# A nanobody against a helical face of a DnaA-domain protein

The starting design was a 126-residue nanobody modelled against a *Chryseobacterium* protein containing a C-terminal domain of the chromosomal replication initiator DnaA.

Target sequence: MSDKSSVLKKVKKIVSTEVGITGAELVSQCRKQEFVYARMIFTCICNKRFGITQKEIAEYLKLKQPMISLYLSNTVKDLQHNERFRRKYNACYDRLNKLEEFHDKIEARNRILSK

Starting nanobody: QVQLVESGGGLVQAGGSLRLSCAVSGRTRSVQFLGWFRQAPGKEREFVAGIQVFPGTTYVADSAKGRFTISRDNAKNSVYLQMDSLKPEDTALYYCAANTPFLYSRDEIQKAKYYWGQGTQVTVSS

Backbone model:
Amino acid sequence: MSDKSSVLKKVKKIVSTEVGITGAELVSQCRKQEFVYARMIFTCICNKRFGITQKEIAEYLKLKQPMISLYLSNTVKDLQHNERFRRKYNACYDRLNKLEEFHDKIEARNRILSK
Amino acid sequence: QVQLVESGGGLVQAGGSLRLSCAVSGRTRSVQFLGWFRQAPGKEREFVAGIQVFPGTTYVADSAKGRFTISRDNAKNSVYLQMDSLKPEDTALYYCAANTPFLYSRDEIQKAKYYWGQGTQVTVSS
Repeated sequence: MSDKSSVLKKVKKIVSTEVGITGAELVSQCRKQEFVYARMIFTCICNKRFGITQKEIAEYLKLKQPMISLYLSNTVKDLQHNERFRRKYNACYDRLNKLEEFHDKIEARNRILSK
Repeated sequence: QVQLVESGGGLVQAGGSLRLSCAVSGRTRSVQFLGWFRQAPGKEREFVAGIQVFPGTTYVADSAKGRFTISRDNAKNSVYLQMDSLKPEDTALYYCAANTPFLYSRDEIQKAKYYWGQGTQVTVSS
């Protein structure tokens, strides 16, 4: 449970930072391409990595669920055909991996110290 | 940290079939590419087949096209290599490989640094 709200906030922060926009711009209705790309990356990571449902993502972004499905299908196309998008996506993914590795190390150290 | 354990290797006659399995554990959510490489004695490790975790696009080396099929079971965190019409030149140590970035081009796939399993031997006799 740590969980859908926490995951959504974390992914928003990482993606908005890597794309170079604010969290508010990411969740806005603005159709500027940078913002749409950020929502697509956010959607793909939340859904495919963390198992957050399309309905839950739609509620968070204040969008209708068919738009989330469209974001997922368009992410497939851009990962394959848009090098700039792919680089941003991979940077987000890498930062998330590094953050999780850091947290795992902290938790492992805490277990040792509490013995 | 991603751990990979291969199984399914063995001795098979030319023309036969074999199914390799790779169990993926650890930080499996970080993995976006899974594949198989092989290395025959005295040769460099070469790419055989791979799959993007999302959207499921597969890649098969020219030497294996039409004969080998890669697939994935997301629920079991496993990737499989179905090898049909085996030839003696397919004899090699087969390695499961995992990577975290989205890989697209064949050059990226061949040059990437992977997490590796220990390998499973496939031997094809005449």

Residues are numbered sequentially along each chain, not by an antibody scheme. All structures and changes in binding described here were computed, and none was measured.

The nanobody laid all three CDR loops across a helical surface. In CDR1, Arg27 formed salt bridges with target Glu100 and Asp104 and leaned on Glu101. Arg29 packed against target Arg49 and made a backbone hydrogen bond to Tyr93, while Gln32 hydrogen-bonded to target Tyr89 and rested on both tyrosines.

In CDR2, Phe54 lay against target Cys44, Lys48 and Val76, Pro55 also touched Val76, and Thr57 hydrogen-bonded to Gln80. From CDR3, Phe102 sat among target Leu79, Arg86 and Tyr89, with Tyr104 alongside on Gln80 and Arg86.

## CDR3 and the CDR1 edge

The first candidate carried Q110V, at a CDR3 glutamine with no steady target contact. For this variant, the interface was predicted to bind better, and it became the running best. The valine made no steady contact either, and the hydrogen bond from binder Thr57 to target Gln80 disappeared. The contacts did not explain the gain, though an indirect effect on loop shape was possible.

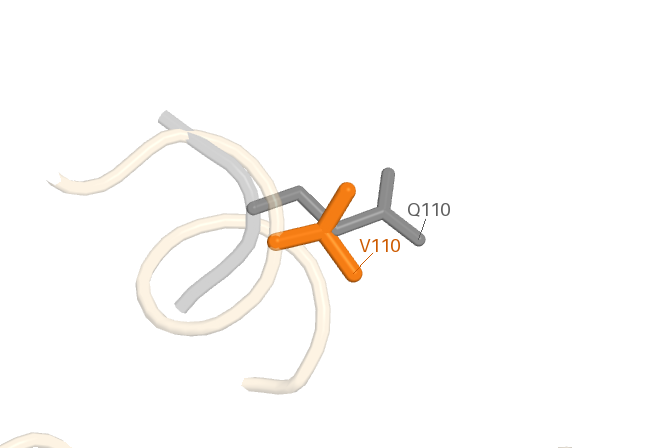
Q110V, with no target residue near enough to draw; in the close-ups the old side chain is gray, the new one orange and target residues blue. Dashes in these pictures mark polar contacts in a single prediction; the text follows the consensus of the predictions, so the two can differ.

R29Y replaced the CDR1 arginine, whose steady contact in the running best was its backbone hydrogen bond to target Tyr93. The variant's predicted grip was far looser than before. The tyrosine kept that bond, packed on target Arg49 and Glu100, and hydrogen-bonded to Glu100. These extra contacts gave no account of the loss; perhaps the rigid ring was awkward to accommodate.

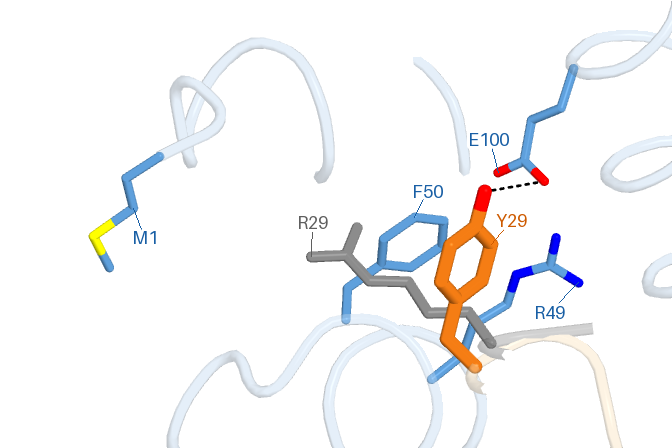
R29Y beside target Arg49, Phe50 and Glu100.

Y104D put an aspartate in place of the CDR3 ring lying on target Gln80 and Arg86. Our calculations indicated that it strongly disfavored complex formation. The aspartate touched only Gln80, and the nanobody shifted on the target. An acid might seem a natural partner for Arg86, but no salt bridge formed, and the ring's broad surface was probably worth more.

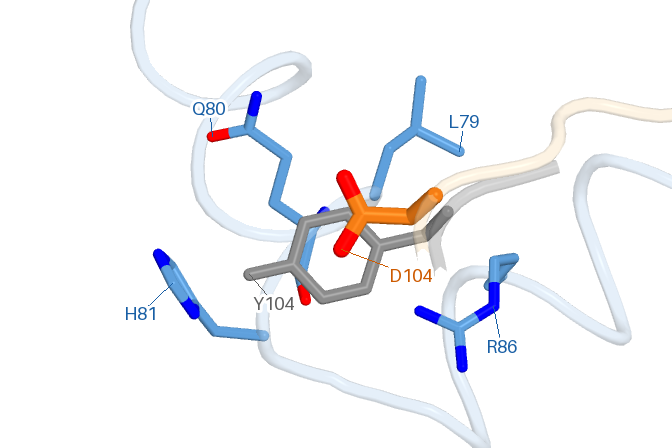
Y104D with target Leu79, Gln80, His81 and Arg86.

T100Y enlarged a CDR3 threonine that only grazed target Tyr93 and Asn97. The modelled interface bound worse. The tyrosine still just brushed the same residues, apparently adding bulk without finding a seat. Binder Arg27 gained a salt bridge to target Glu100 and binder Ser30 a hydrogen bond to Asn97, so the loss had no obvious source in the contacts.

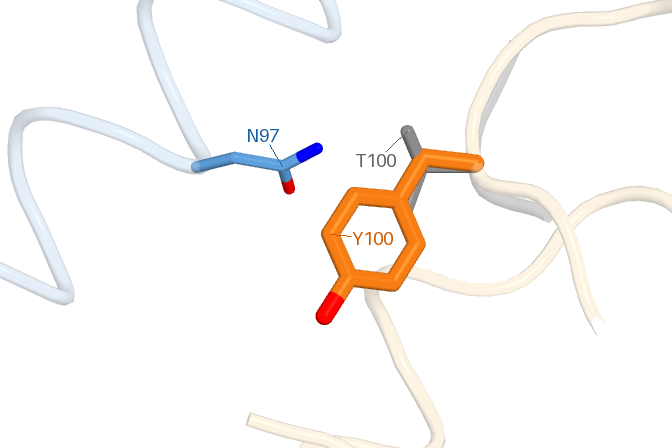
T100Y next to target Asn97.

## Around target Val76, Leu79 and Tyr89

The next candidate combined P55A, at the CDR2 proline on target Val76, with Y104D, at the tyrosine on Gln80 and Arg86. Its predicted grip was much looser. The model could not place the nanobody with confidence, leaving no contacts to interpret. Y104D had been very costly alone and could have sufficed, so little was learned about the alanine.

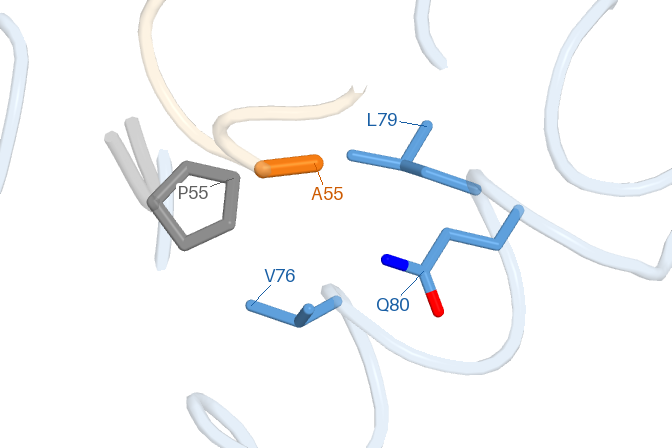
P55A, one of the two mutations, with target Val76, Leu79 and Gln80.

F102L changed the CDR3 phenylalanine that packed on target Leu79, Arg86 and Tyr89 and made a backbone hydrogen bond to Asn90. The calculations indicated that it heavily disfavored the complex. Leucine kept the backbone bond but packed only on Leu79. Binder Arg29 lost its bond to Tyr93 and binder Gln32 its packing on Tyr89, although CDR2 picked up contacts with Leu79 and Gln80. Hydrophobicity alone seemed insufficient, with a flat ring needed to span the site.

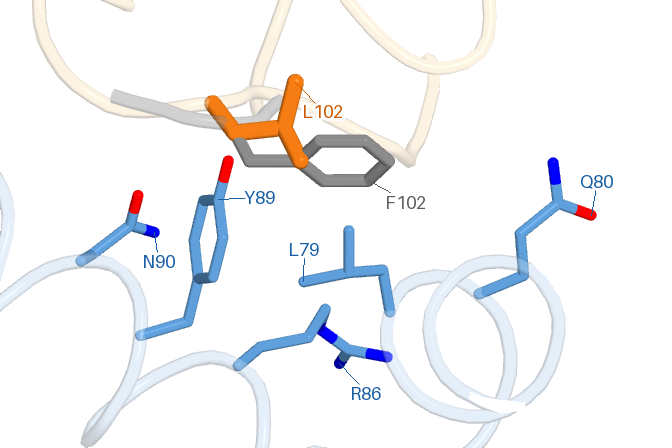
F102L among target Leu79, Gln80, Arg86, Tyr89 and Asn90.

R29N and F102V together altered the arginine whose backbone bonded to target Tyr93 and that same central phenylalanine. For this pair, the interface was predicted to bind far worse. Both backbone bonds survived, and the asparagine packed on target Arg49, but the valine reached Tyr89 without Leu79 or Arg86. Given the leucine result, the missing ring was the likelier cause, though the asparagine's share was unknown.

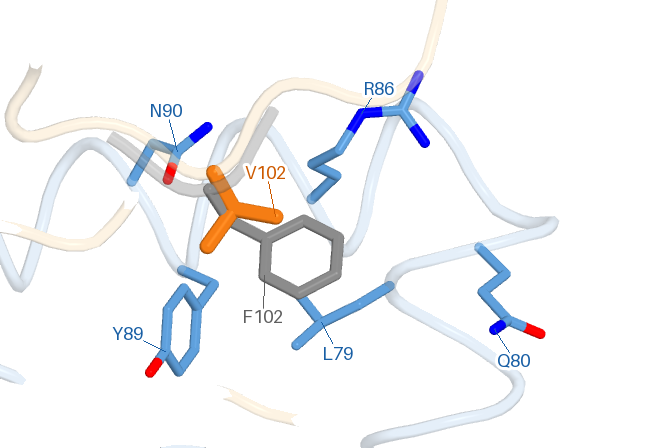
F102V, one of the two mutations, with target Leu79, Arg86, Tyr89 and Asn90.

P55A was then tried alone, replacing the proline packed on target Val76. The variant's computed grip was looser than before. Alanine scarcely reached Val76, while binder Phe54 gained packing on Leu79 and binder Thr57 recovered its bond to Gln80. In this background, those adjustments apparently did not make up for the proline's packing or its restraint of the loop.

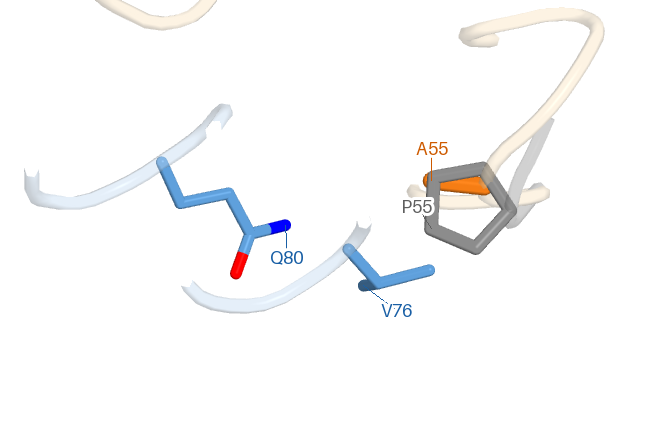
P55A facing target Val76 and Gln80.

S30T and Q32R came as a pair in CDR1. The serine lightly touched target Arg49, Tyr93 and Asn97, and the glutamine bonded to Tyr89 and packed on Tyr89 and Tyr93. Our calculations indicated that the pair greatly disfavored complex formation. The threonine packed on Asn97, the arginine reproduced the glutamine's contacts, and binder Arg27 engaged target Glu100 more closely. Binder Phe102, however, came off Tyr89. The longer arginine may have crowded it, but neither mutation was tested separately.

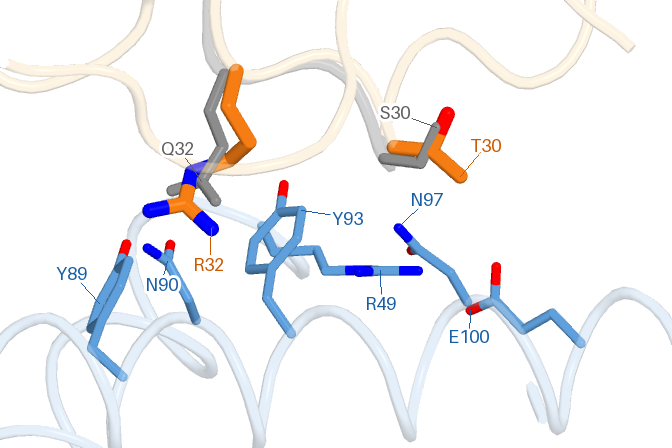
S30T and Q32R with target Arg49, Tyr89, Tyr93 and Asn97.

Q52T and P55H changed two CDR2 residues, a glutamine just brushing target Gln80 and the proline on Val76. The interface was expected to bind much worse. The threonine made no steady contact, and the histidine still packed on Val76. Binder Phe54 moved off Cys44 and Val76 and onto Arg49 and Tyr93. Unseating that ring was a plausible cause, and either mutation could have been responsible.

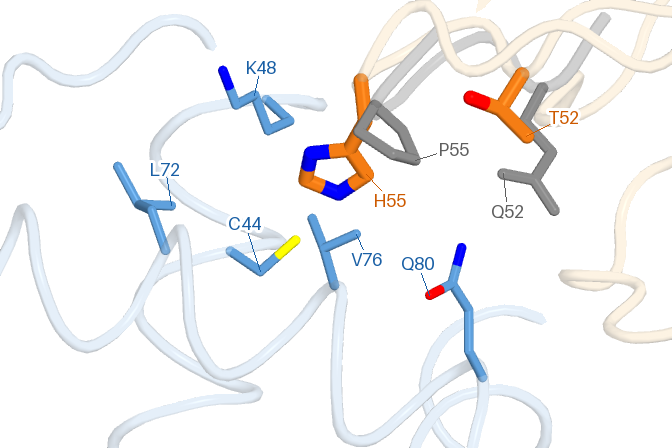
Q52T and P55H near target Cys44, Lys48, Val76 and Gln80.

## CDR3 along the helix bearing Tyr93

Another candidate joined T100Y with P101L, where the threonine grazed target Tyr93 and Asn97 and the proline grazed Asn90. Its predicted grip was tighter than before, and both mutations joined Q110V in the running best. The leucine packed on target Asn90, Tyr93 and Asp94, and the new tyrosine now rested on Asn97. In CDR1, Ser30 gained a hydrogen bond to target Arg49 and Arg29 lost its bond to Tyr93, while Arg27 paired with target Glu100 but approached the like-charged Arg49.

Since T100Y alone had been unfavorable, the gain seemed to require the leucine, which may have covered more of the helix and freed the backbone to seat the tyrosine. P101L was not tried alone, so the tyrosine's contribution remained open.

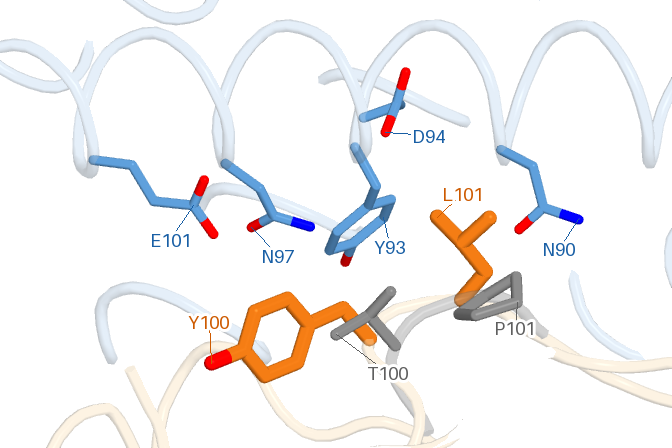
T100Y and P101L against target Asn90, Tyr93, Asp94 and Asn97.

Y104D was tried on this background, where the tyrosine still packed on target Gln80 and Arg86. The calculations indicated that it disfavored complex formation, though less severely than before. The aspartate hardly touched Gln80 and again missed Arg86. Binder Ser30 gained a bond to Asn97, but that apparently could not replace the ring's packing.

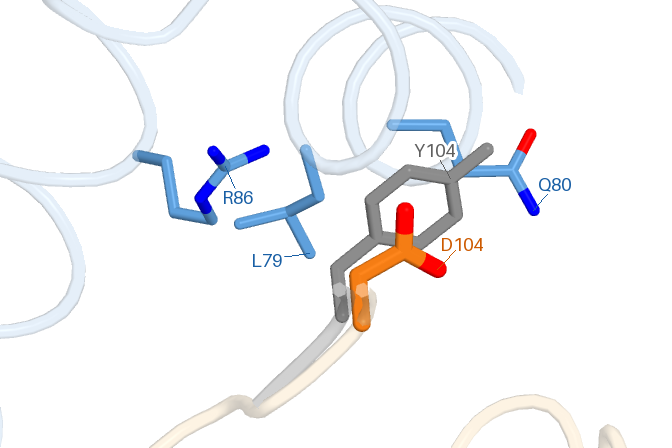
Y104D beside target Leu79, Gln80 and Arg86.

## The loops near target Arg49 and Gln80

R29E reversed the charge of the CDR1 arginine, which now made a backbone hydrogen bond to target Arg49. For this variant, the interface was predicted to bind about the same, and the arginine stayed. The glutamate only skimmed Arg49 and formed no salt bridge, while binder Glu108 came to pack on target Arg86. Charge at position 29 seemed to matter little.

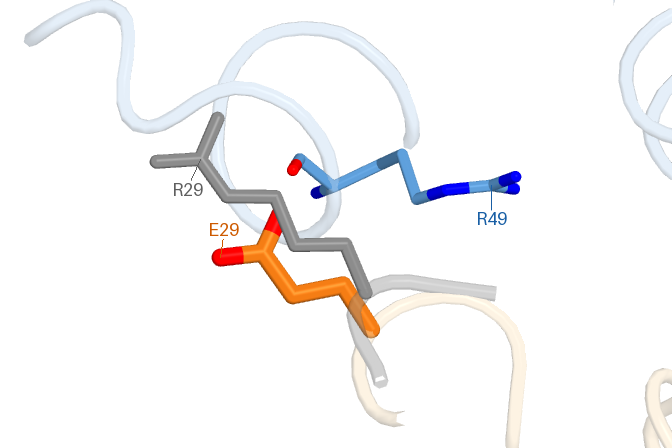
R29E next to target Arg49.

P55A was applied to the running best, whose proline still lay on target Val76. The variant's modelled grip was tighter, and the alanine was carried forward. It only lightly touched Val76 and Gln80, but binder Gln52 gained a hydrogen bond to Gln80, Phe54 packed on target Thr75, and Arg29 packed on target Arg49. Binder Arg27 drew away from Arg49, and binder Glu108 lost a salt bridge to Arg86. The same mutation had hurt before CDR3 changed at positions 100 and 101, suggesting that a smaller, less constrained residue helped only when the neighboring loops could resettle favorably.

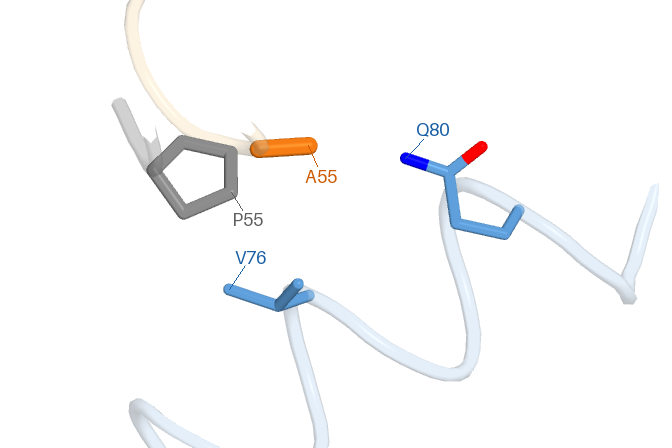
P55A with target Val76 and Gln80.

R29Y was tested with the arginine now packed on target Arg49. Our calculations indicated that it disfavored the complex. The tyrosine packed on Arg49 too, so the contacts offered no explanation. Two losses with tyrosine and a neutral result with glutamate hinted that this position preferred a flexible side chain to a ring.

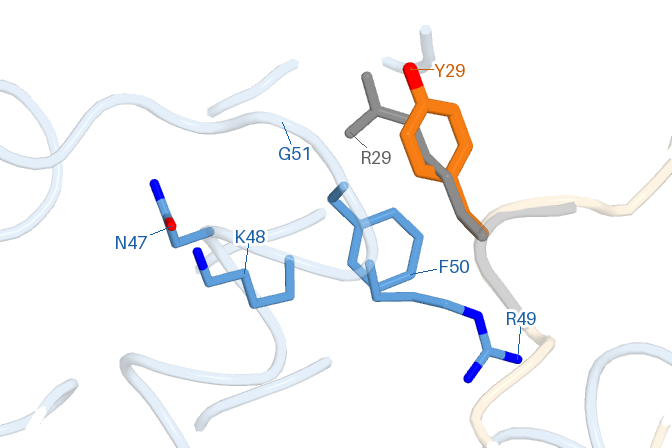
R29Y near target Asn47, Lys48, Arg49, Phe50 and Gly51.

## The CDR3 aromatic rings

Y100F removed the hydroxyl from the binder tyrosine resting on target Asn97. The interface was predicted to bind no differently, and the tyrosine was retained. Phenylalanine packed on Asn97 just as tyrosine had, suggesting that the hydroxyl added little.

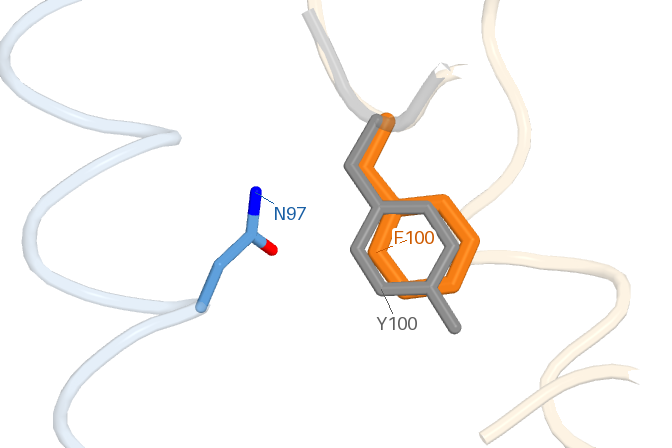
Y100F against target Asn97.

Y104W enlarged the tyrosine that packed on target Gln80 and Arg86 and by now hydrogen-bonded to the Gln80 backbone. The computed grip was about as tight as before, so the running best was unchanged. Tryptophan preserved all of these interactions. It too offers a flat face and a hydrogen-bond donor, and its extra size apparently bought nothing.

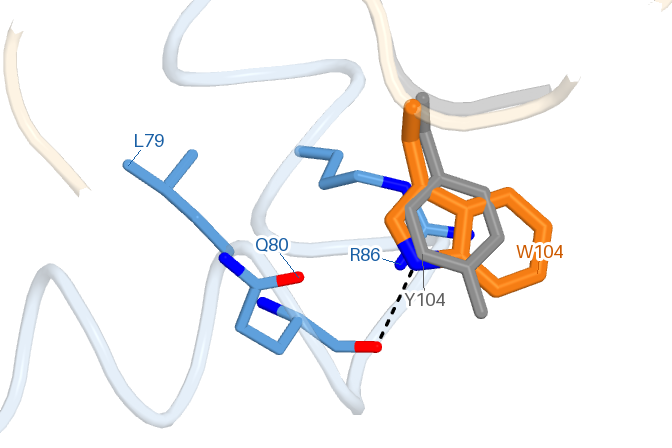
Y104W with target Leu79, Gln80 and Arg86.

## What this surface asked of a binder

The best design carried P55A, T100Y, P101L and Q110V. It was predicted to bind far better than the starting nanobody, with a confidently modelled interface.

Final nanobody: QVQLVESGGGLVQAGGSLRLSCAVSGRTRSVQFLGWFRQAPGKEREFVAGIQVFAGTTYVADSAKGRFTISRDNAKNSVYLQMDSLKPEDTALYYCAANYLFLYSRDEIVKAKYYWGQGTQVTVSS

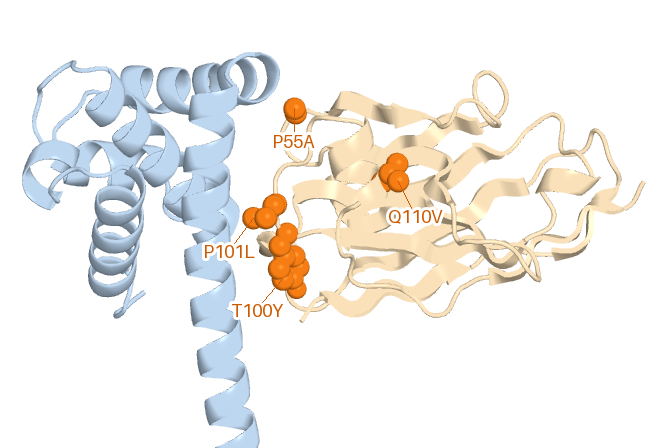
The whole final complex, with the target pale blue, the binder pale orange and side chains that differ from the start as orange spheres.

The predictions favored aromatic rings at the core of the interface: phenylalanine at binder position 102, spanning target Leu79, Arg86 and Tyr89, and tyrosine or tryptophan at 104, lying on Gln80 and Arg86. They also favored leucine at 101 along target Asn90, Tyr93 and Asp94, together with tyrosine or phenylalanine at 100. Alanine at 55 helped only once that pair was present, and valine at 110 helped without steady target contact.

Binder Phe54 covered the patch around target Cys44, Val76 and Leu79, although it was never mutated itself. Around this core, binder Arg27 paired with target Glu100 and Asp104, Ser30 bonded to Arg49, Gln32 to Tyr89, and Gln52 and Thr57 to Gln80. None of these was changed alone, so their individual worth was uncertain.

The predictions argued against smaller aliphatic residues at 102, aspartate at 104, tyrosine at 29, and the paired changes that drew Phe54 or Phe102 off their partners. Acids placed near the target's arginines brought no predicted benefit. Overall, the models favored well-seated rings and loops that fitted against the helices together.